# Designing a nanobody against a DUF7734 protein

Our target is a DUF7734 domain-containing protein from an unclassified Pseudanabaena: MVRGICQRLEEYSIKYPQEVLFVRLEADGHFDEVAIFKGFSSSLMHPTAFDPDMPVIPDDAKILEVDRAKAPYNPKVPEYIERNITWAQFKKKMAKAGIKI

Our starting binder is this nanobody, numbered sequentially along its chain: QVQLVESGGGLVQPGGSLRLSCAASRSIDEFLSTGWYRQAPGKERESVASHNHWGSTYYADSVKGRFTISRDNAKNTVYLQMNSLKPEDTAVYYCTTIDFADIKRSWGQGTQVTVSS

Predicted starting complex, target first:
């Protein structure tokens, strides 16, 4: 089974339930930011339809940056683990965590 | 659970204005994103406007320059000011939020906006 970008990021978030990921991306000519936590993804700018078969992050999206924050996230007092991680750097973290790239 | 209650919809003539309100049962500072969707009969649901915690806003191309999202933190309310309304803006408008604690989206029940002569 081929897993897309969104599914792999969700897998990471299941393995690390103490973290929230913020993923900044470009798809279809628009910027978006997606929050990922415990296997769930939510677009912060382009609310998704109620279709569980469609990924929140399209497979052809260009990932710009990833932030790792401590869960539960509190925007008034955010606690970031790492900020502005490149996609290449985050792929290495997923590989070290045993997530197939 | 957050409760979202929309108001301010109705019948309006082309070129008119409406202001939609969405009262939240919790402080809007507790949301990563707040926004408005709409769905016209026979069409897919589309995002209209949103505001994220970082201060960024999104507007659909079809509403840019005519609609403005805003908020009043003291009233826990999100607004959509809709100016220069057109018949194609006719839709049910939904308020939506993403809670920072569980990263899950919540929806209001919707308010009907009808733009007709």
């Amino acid at each position: 089974m081929v897993r897309g970008i969104c599914q792999r990021l969700e897998e990471y978030s299941i393995k690390y339930p103490q973290e929230v990921l913020f993923v900044r991306l470009e798809a279809d000519g628009h910027f978006d930011e997606v929050a990922i936590f415990k296997g769930f993804s939510s677009s912060l700018m382009h609310p998704t339809a109620f279709d569980p078969d469609m990924p929140v992050i399209p497979d052809d999206a260009k990932i710009l940056e990833v932030d790792r924050a401590k869960a539960p996230y509190n925007p008034k007092v955010p606690e970031y683990i790492e900020r502005n991680i490149t996609w290449a750097q985050f792929k290495k973290k997923m590989a070290k965590a045993g997530i197939k790239i | 659970q957050v409760q979202l209650v929309e108001s301010g919809g109705g019948l309006v003539q082309p070129g008119g204005s409406l202001r939609l309100s969405c009262a939240a049962s919790r402080s809007i500072d507790e949301f990563l994103s707040t926004g408005w969707y709409r769905q016209a009969p026979g069409k897919e649901r589309e995002s209209v406007a949103s505001h994220n915690h970082w201060g960024s806003t999104y507007y659909a191309d079809s509403v840019k320059g005519r609609f403005t999202i805003s908020r009043d933190n003291a009233k826990n309310t999100v607004y959509l000011q809709m100016n220069s309304l057109k018949p194609e803006d006719t839709a049910v408008y939904y308020c939506t939020t993403i809670d920072f604690a569980d990263i899950k989206r919540s929806w209001g029940q919707g308010t009907q906006v009808t733009v007709s002569s």

Every structure and binding outcome here is a computed prediction, with no experiment behind it.

Design 1. We begin with K104R. Versus the baseline, for now the starting nanobody, this variant is probably an equally good binder. The binder's Lys104, in CDR3, rests against target Phe40, whereas the arginine finds no lasting partner. The charge is kept, and that contact seems to matter little. We keep the lysine.

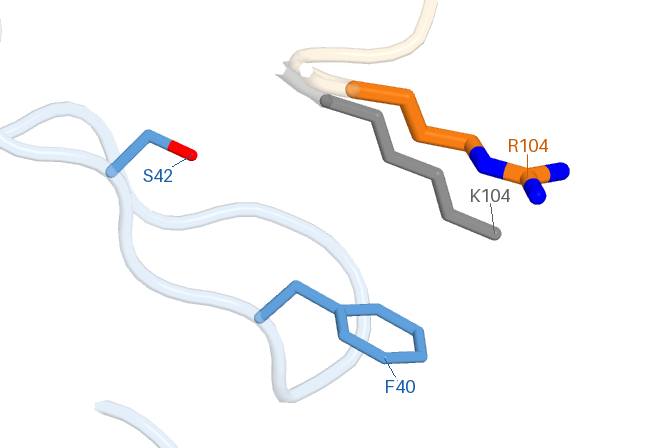
K104R beside target Phe40 and Ser42, with the old side chain in gray, the new one in orange and target residues in blue. Here and below, any dashes link polar atoms that lie close in one sampled model; only those that persist from model to model count as bonds in the text.

Design 2. Computed for H53F: tighter binding to the target. In the binder's CDR2, His53 lies against target Pro75 and hydrogen-bonds to its backbone. Phenylalanine gives up the bond but touches both Pro75 and Lys76, and the binder's Leu32 now reaches that proline too. Nonpolar packing appears to suit this loop better than the polar contact does. This becomes our baseline.

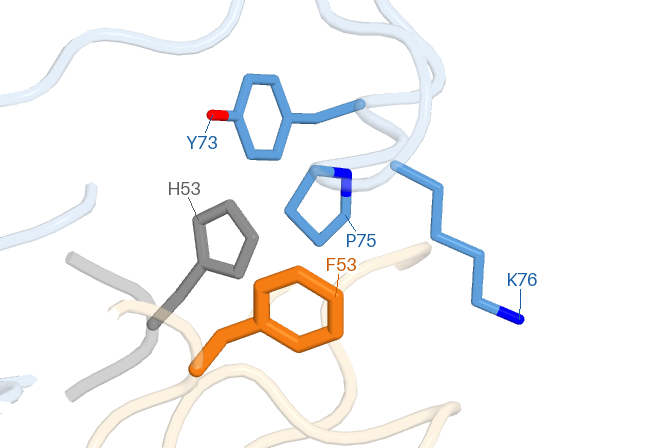
H53F with target Tyr73, Pro75 and Lys76.

Design 3. Should the binder carry W54R+A101L, its affinity is predicted to rise. In CDR2, Trp54 leans on target Leu44 and Tyr73. Arginine instead forms salt bridges with target Glu33 and Asp67, despite the target's positive Arg24 and Arg83 nearby. In CDR3, Ala101 only grazes the surface, while leucine meets target Pro72. The binder's Phe53 also settles against target Phe22, Leu44 and Tyr73. Charge pairing and packing may both help, but we cannot divide the credit. Both mutations go forward.

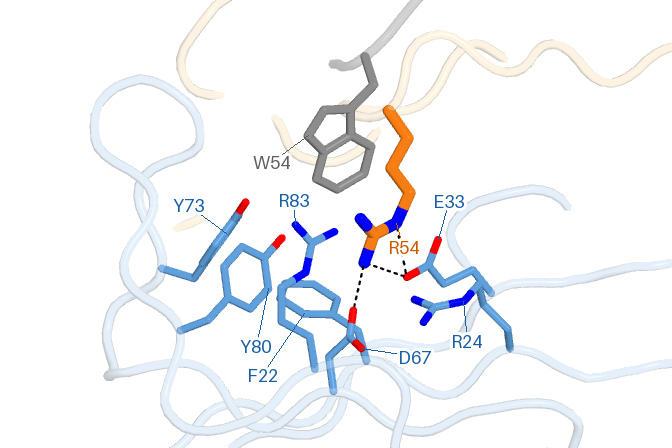
W54R among target residues including Arg24, Glu33, Asp67 and Arg83.

Design 4. Versus the baseline, F53L+I98K+I103V+R105L is probably a far weaker binder. The nanobody shifts on the target. Its residue 53 lets go of target Leu44 and Pro75, and Lys98 trades packing on target Ser42 and Leu44 for a hydrogen bond to that serine. The binder's Val103 lacks the old backbone bond to target Ser42, and its Leu105 loses the bond to target Ser43. A charge beside a nonpolar patch is a plausible culprit, though nothing isolates it. The baseline stands.

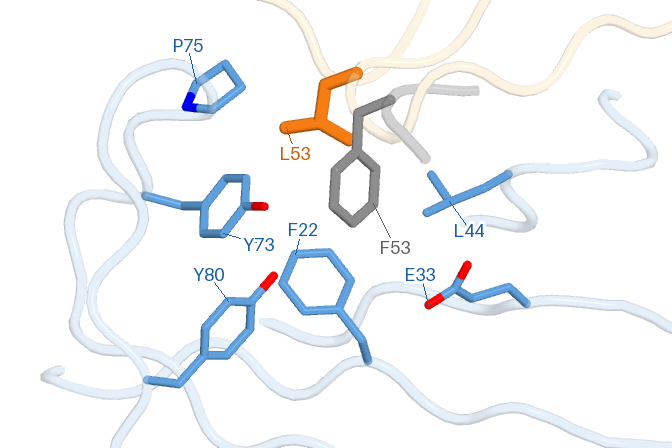
F53L with target Phe22, Leu44, Tyr73, Pro75 and their neighbours.

Design 5. For D102L, computed binding is essentially unaltered. Whether aspartate or leucine, this CDR3 residue only brushes target Phe37, so a greasier side chain presumably has little to grip. Asp102 stays in the binder.

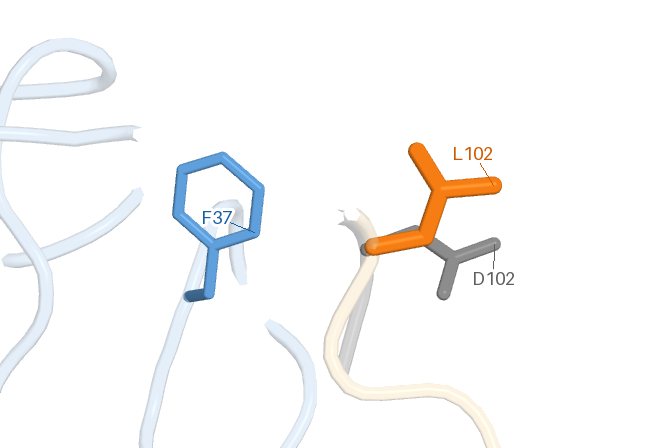
D102L beside target Phe37.

Design 6. Should the binder carry L32W+D102W, its affinity is expected to fall sharply. Its Leu32, in CDR1, normally sits among target Phe22, Leu44, Tyr73 and Pro75, while its Asp102 is peripheral. With both tryptophans, the nanobody cannot be placed reliably, so we have no new contacts to explain the loss. We keep neither.

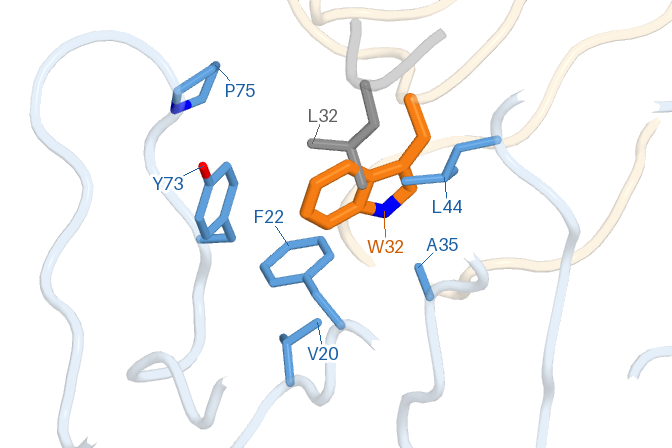
L32W with target Val20, Phe22, Ala35, Leu44, Tyr73 and Pro75.

Design 7. Against the baseline, L32Y is probably much the weaker binder. Tyrosine retains the leucine's contacts with target Phe22, Leu44 and Tyr73, but misses Pro75. The binder's Phe53 also leaves that proline, and its Asp29 and Ser56 part from target Lys76 and Met45, respectively. The larger ring may be wedging the neighbouring surfaces apart. Leucine stays.

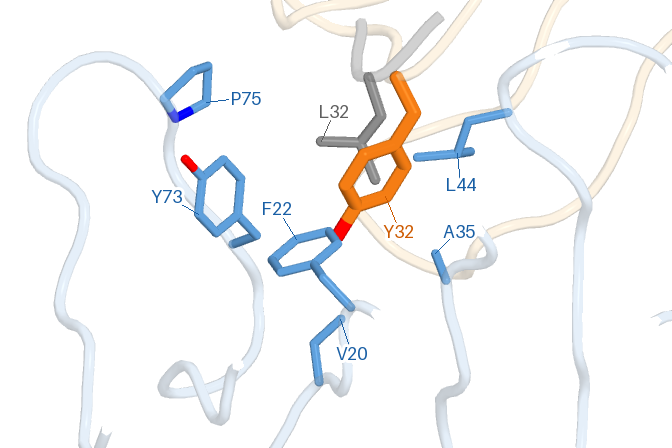
L32Y amid target residues including Phe22, Leu44, Tyr73 and Pro75.

Design 8. Computed for L32F: weaker binding to the target. The same contacts disappear as with tyrosine, including this residue's hold on target Pro75, yet the penalty is smaller. We can infer that the ring itself fits poorly, and that tyrosine's hydroxyl adds a cost in these nonpolar surroundings. The baseline is unchanged.

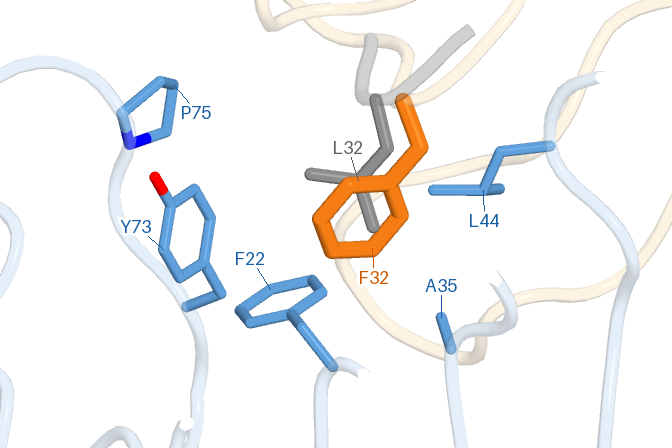
L32F with target Phe22, Ala35, Leu44, Tyr73 and Pro75.

Design 9. With L32G+F100P, the binder's predicted affinity drops steeply. Glycine has no side chain to fill the leucine's place and makes no stable contact. In CDR3, proline keeps the phenylalanine's contacts with target Tyr73 and Pro75, but not Pro72 or Asn74. An emptied hydrophobic site could be responsible, as could a constrained CDR3 backbone. Neither mutation goes forward.

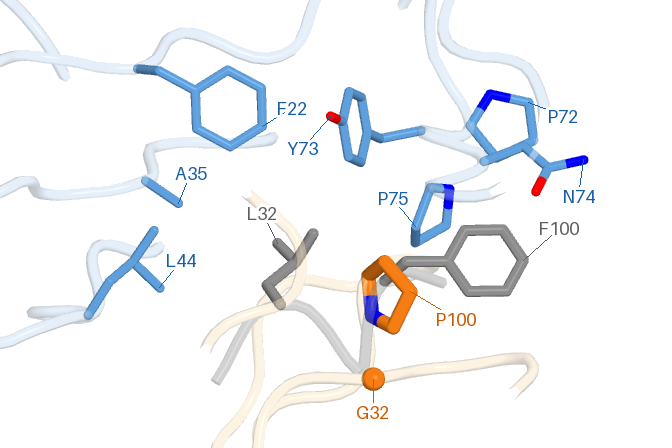
L32G+F100P with target Phe22, Ala35, Leu44 and Pro72 through Pro75.

Design 10. Versus the baseline, F53V probably binds about as well. Phenylalanine spans target Phe22, Leu44, Tyr73 and Pro75, and valine reaches only the proline. However, the binder's Asn52 picks up target Glu33 and Leu44, and its Asp29 forms a salt bridge with target Lys76. Those gains may compensate for the smaller side chain. We stay with phenylalanine.

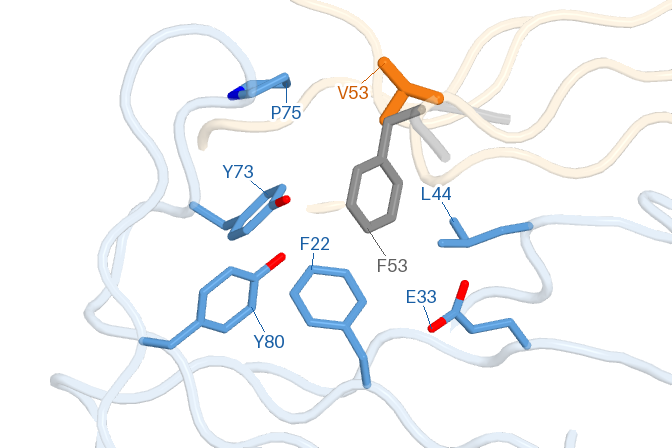
F53V near target residues including Phe22, Glu33, Leu44 and Pro75.

Design 11. For R105G, the computation gives much the same binding. The binder's Arg105, in CDR3, hydrogen-bonds to the backbone of target Ser43, and glycine loses that link. Meanwhile, the nanobody's framework residues Tyr37 and Arg45 gain contact with target Ala49. The old bond seems dispensable, or at least replaceable. The baseline keeps its arginine.

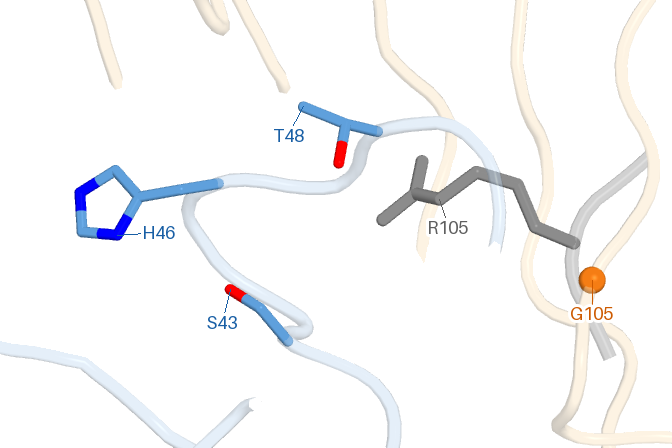
R105G with target Ser43, His46 and Thr48.

Design 12. Should the binder carry F100S, its affinity is expected to hold steady. Its Phe100 lies along the target loop from Pro72 to Pro75. Serine covers less of that loop, and other binder residues lose some packing there, but it adds a hydrogen bond to the backbone of target Tyr73. A large ring appears optional at this position. The baseline remains.

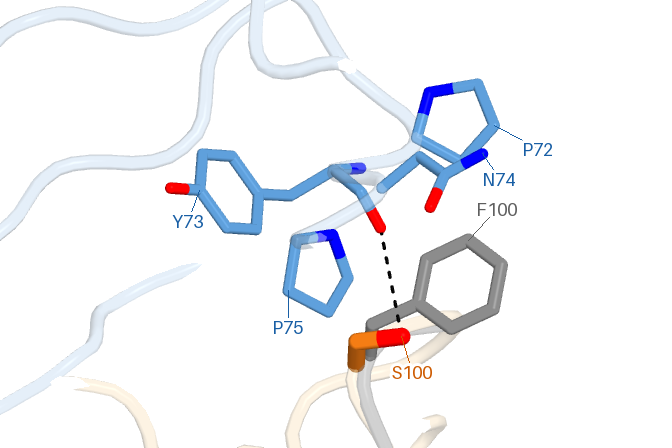
F100S beside target Pro72, Tyr73, Asn74 and Pro75.

Design 13. Compared with the baseline, L32W alone is probably a far weaker binder. Tryptophan leaves target Pro75 and extends to Val20 and Ala35. But notice what happens elsewhere: the binder's Ser33 and Ser50 lose their hydrogen bonds to the target backbone at Leu44 and Met45. The bulky residue apparently gains its contacts at its neighbours' expense. We set it aside.

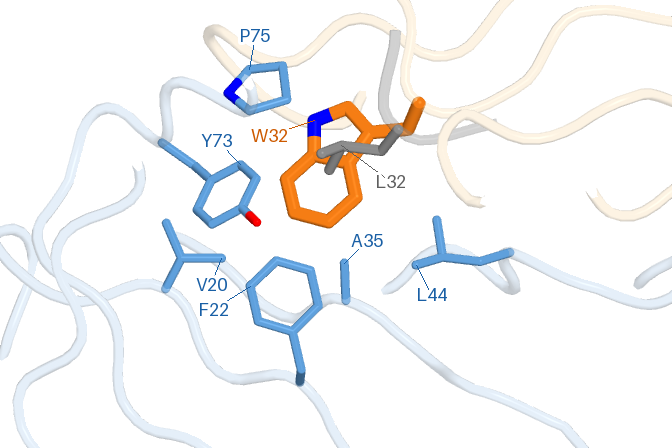
L32W among target residues including Val20, Phe22, Ala35 and Leu44.

Design 14. Computed for L32W+Y58I: much weaker binding. Here the tryptophan touches target Phe22, Ala35 and Leu44, giving up Tyr73 and Pro75. In CDR2, Tyr58 contacts target Met45 and His46, while isoleucine keeps only the methionine. The binder's Ser50 again loses its hydrogen bond. Because L32W is so costly alone, we learn little about Y58I. Both are dropped.

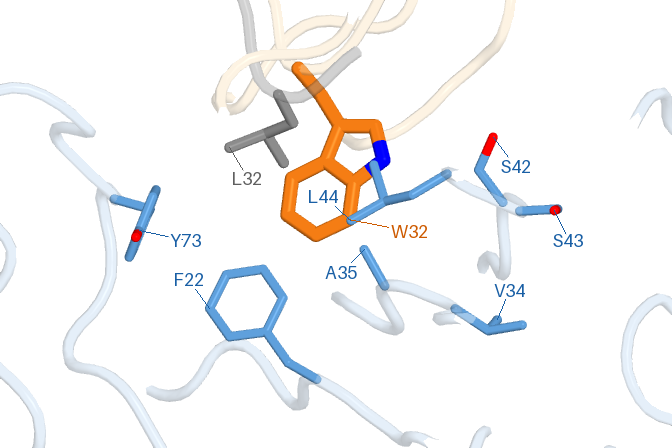
L32W with target Phe22, Ala35, Leu44, Tyr73 and nearby residues.

Design 15. If the binder carries E30D+Y58L, its modelled affinity stays about level. In CDR1, Glu30 hardly reaches the target, whereas aspartate forms a salt bridge with target Lys76. The binder's Leu58 holds target His46 but releases Met45, and its Ile98 slips off target Ser42. These changes may cancel, or each may be minor. Neither mutation is adopted.

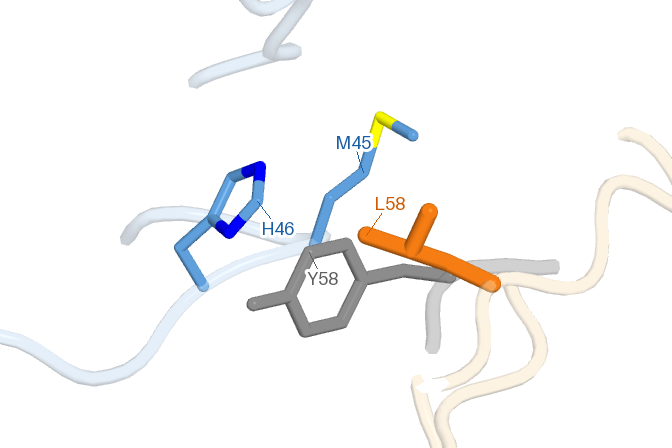
Y58L beside target Met45 and His46.

Design 16. Versus the baseline, I103V is probably just as good a binder. The shorter CDR3 side chain loses target Ile36 and Phe40 but still lies on Ala35 and Phe37, and its backbone bond to target Ser42 survives. That seems sufficient, and suggests that I103V alone does not explain design 4. We retain isoleucine.

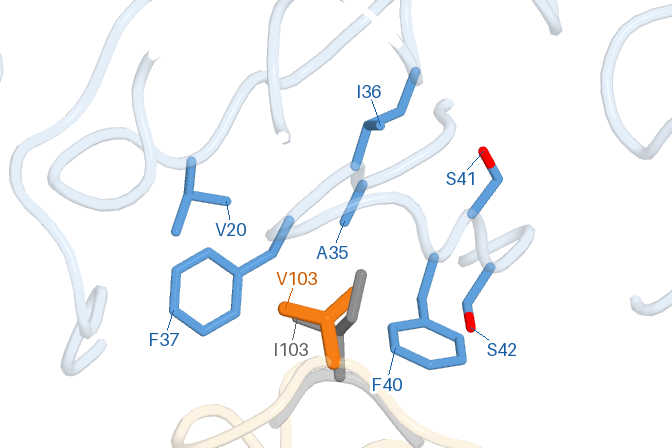
I103V with target residues including Ala35, Phe37, Phe40 and Ser42.

Design 17. For S33A, computed binding is tighter. The binder's Ser33, in CDR1, touches target Leu44 and hydrogen-bonds to its backbone. Alanine keeps only the packing, and the binder's Asn52 joins it against that leucine, while contacts from binder Tyr58 to target Met45 and from binder Ile98 to target Ser42 lapse. Perhaps the hydroxyl's bond does not repay the cost of removing it from water. S33A enters the baseline.

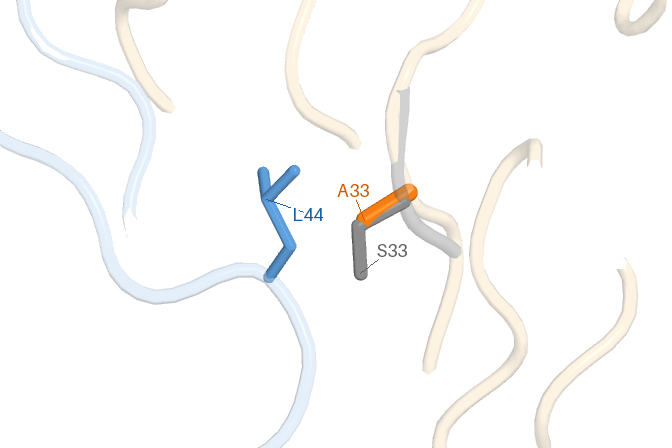
S33A beside target Leu44.

Design 18. Should the binder carry I98V+F100A+D102T+K104R, its affinity is predicted to rise. All these positions lie in CDR3. Val98 touches target Ser42 as well as Leu44, where isoleucine meets only the latter. Ala100 keeps just Pro75 of the target loop that phenylalanine covers. The binder's Thr102 remains marginal, and its Arg104 rests on target Phe40 as lysine does. Elsewhere, binder Asn52 gains a hydrogen bond to the backbone of target Leu44, and binder Ile103 reaches target Val20. A slimmer CDR3 may seat better, though no single mutation can claim the gain. We carry the whole set forward.

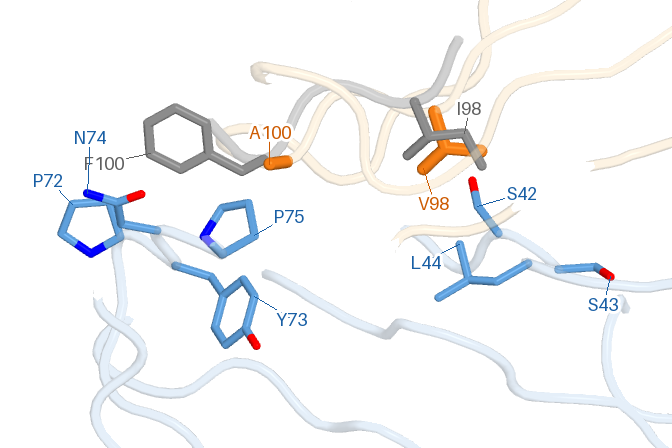
I98V+F100A with target Ser42 through Leu44 and Pro72 through Pro75.

Design 19. Against that baseline, F53D+V98T+L101F+R105I is probably a much weaker binder. Its Asp53 hydrogen-bonds to target Tyr73 and touches Pro75, but abandons Phe22 and Leu44. Its Thr98 loses target Ser42, its Phe101 gains target Pro72, and its Ile105 lacks the arginine's bond to target Ser43. Placing a carboxylate at a hydrophobic patch is a likely cost, but the other mutations may contribute. None is kept.

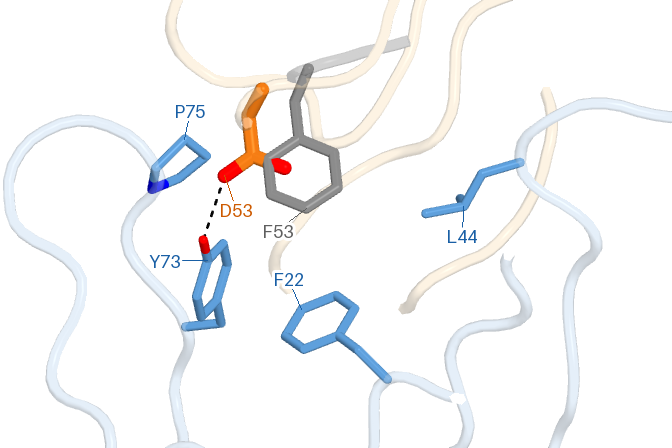
F53D with target Phe22, Leu44, Tyr73 and Pro75.

Our best binder overall is therefore design 18, which carries S33A+H53F+W54R+I98V+F100A+A101L+D102T+K104R. Its interface is confidently modelled, and it is predicted to bind far better than the starting nanobody.

Here is its sequence: QVQLVESGGGLVQPGGSLRLSCAASRSIDEFLATGWYRQAPGKERESVASHNFRGSTYYADSVKGRFTISRDNAKNTVYLQMNSLKPEDTAVYYCTTVDALTIRRSWGQGTQVTVSS

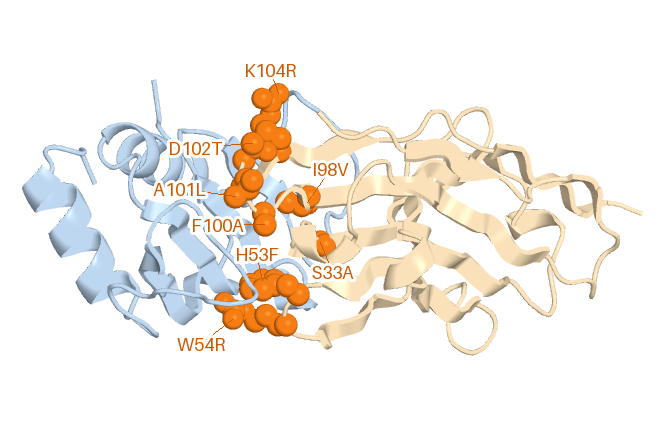
The final complex, with the target in pale blue, the binder in pale orange and side chains that differ from the start as orange spheres.

So what does this target want? The predictions favor well-sized nonpolar side chains against its Phe22, Leu44, Tyr73 and Pro75. Binder position 32 looks the most demanding, with leucine ahead of every aromatic tried. Beside it, alanine is preferred to serine at 33. At 53, phenylalanine beats histidine, and valine does about as well as phenylalanine.

Around that core, the favored binder pairs its Arg54 with target Glu33 and Asp67, although that arginine arrives only together with leucine at 101. Isoleucine or valine at binder position 103 covers target Ala35 and Phe37 while its backbone bonds to target Ser42. The binder's Ser50 and Asn52 hold the target backbone at Met45 and Leu44. Smaller residues at binder positions 98 and 100 are favored as part of a combination, and 102, 104 and 105 tolerate change.

The predictions argue most clearly against aromatic bulk at binder position 32. They also caution against glycine there, aspartate at 53, lysine at 98 and proline at 100, though each of those appears only alongside other mutations. Throughout, they favor side chains that fit the hydrophobic patch while leaving the surrounding interface well seated.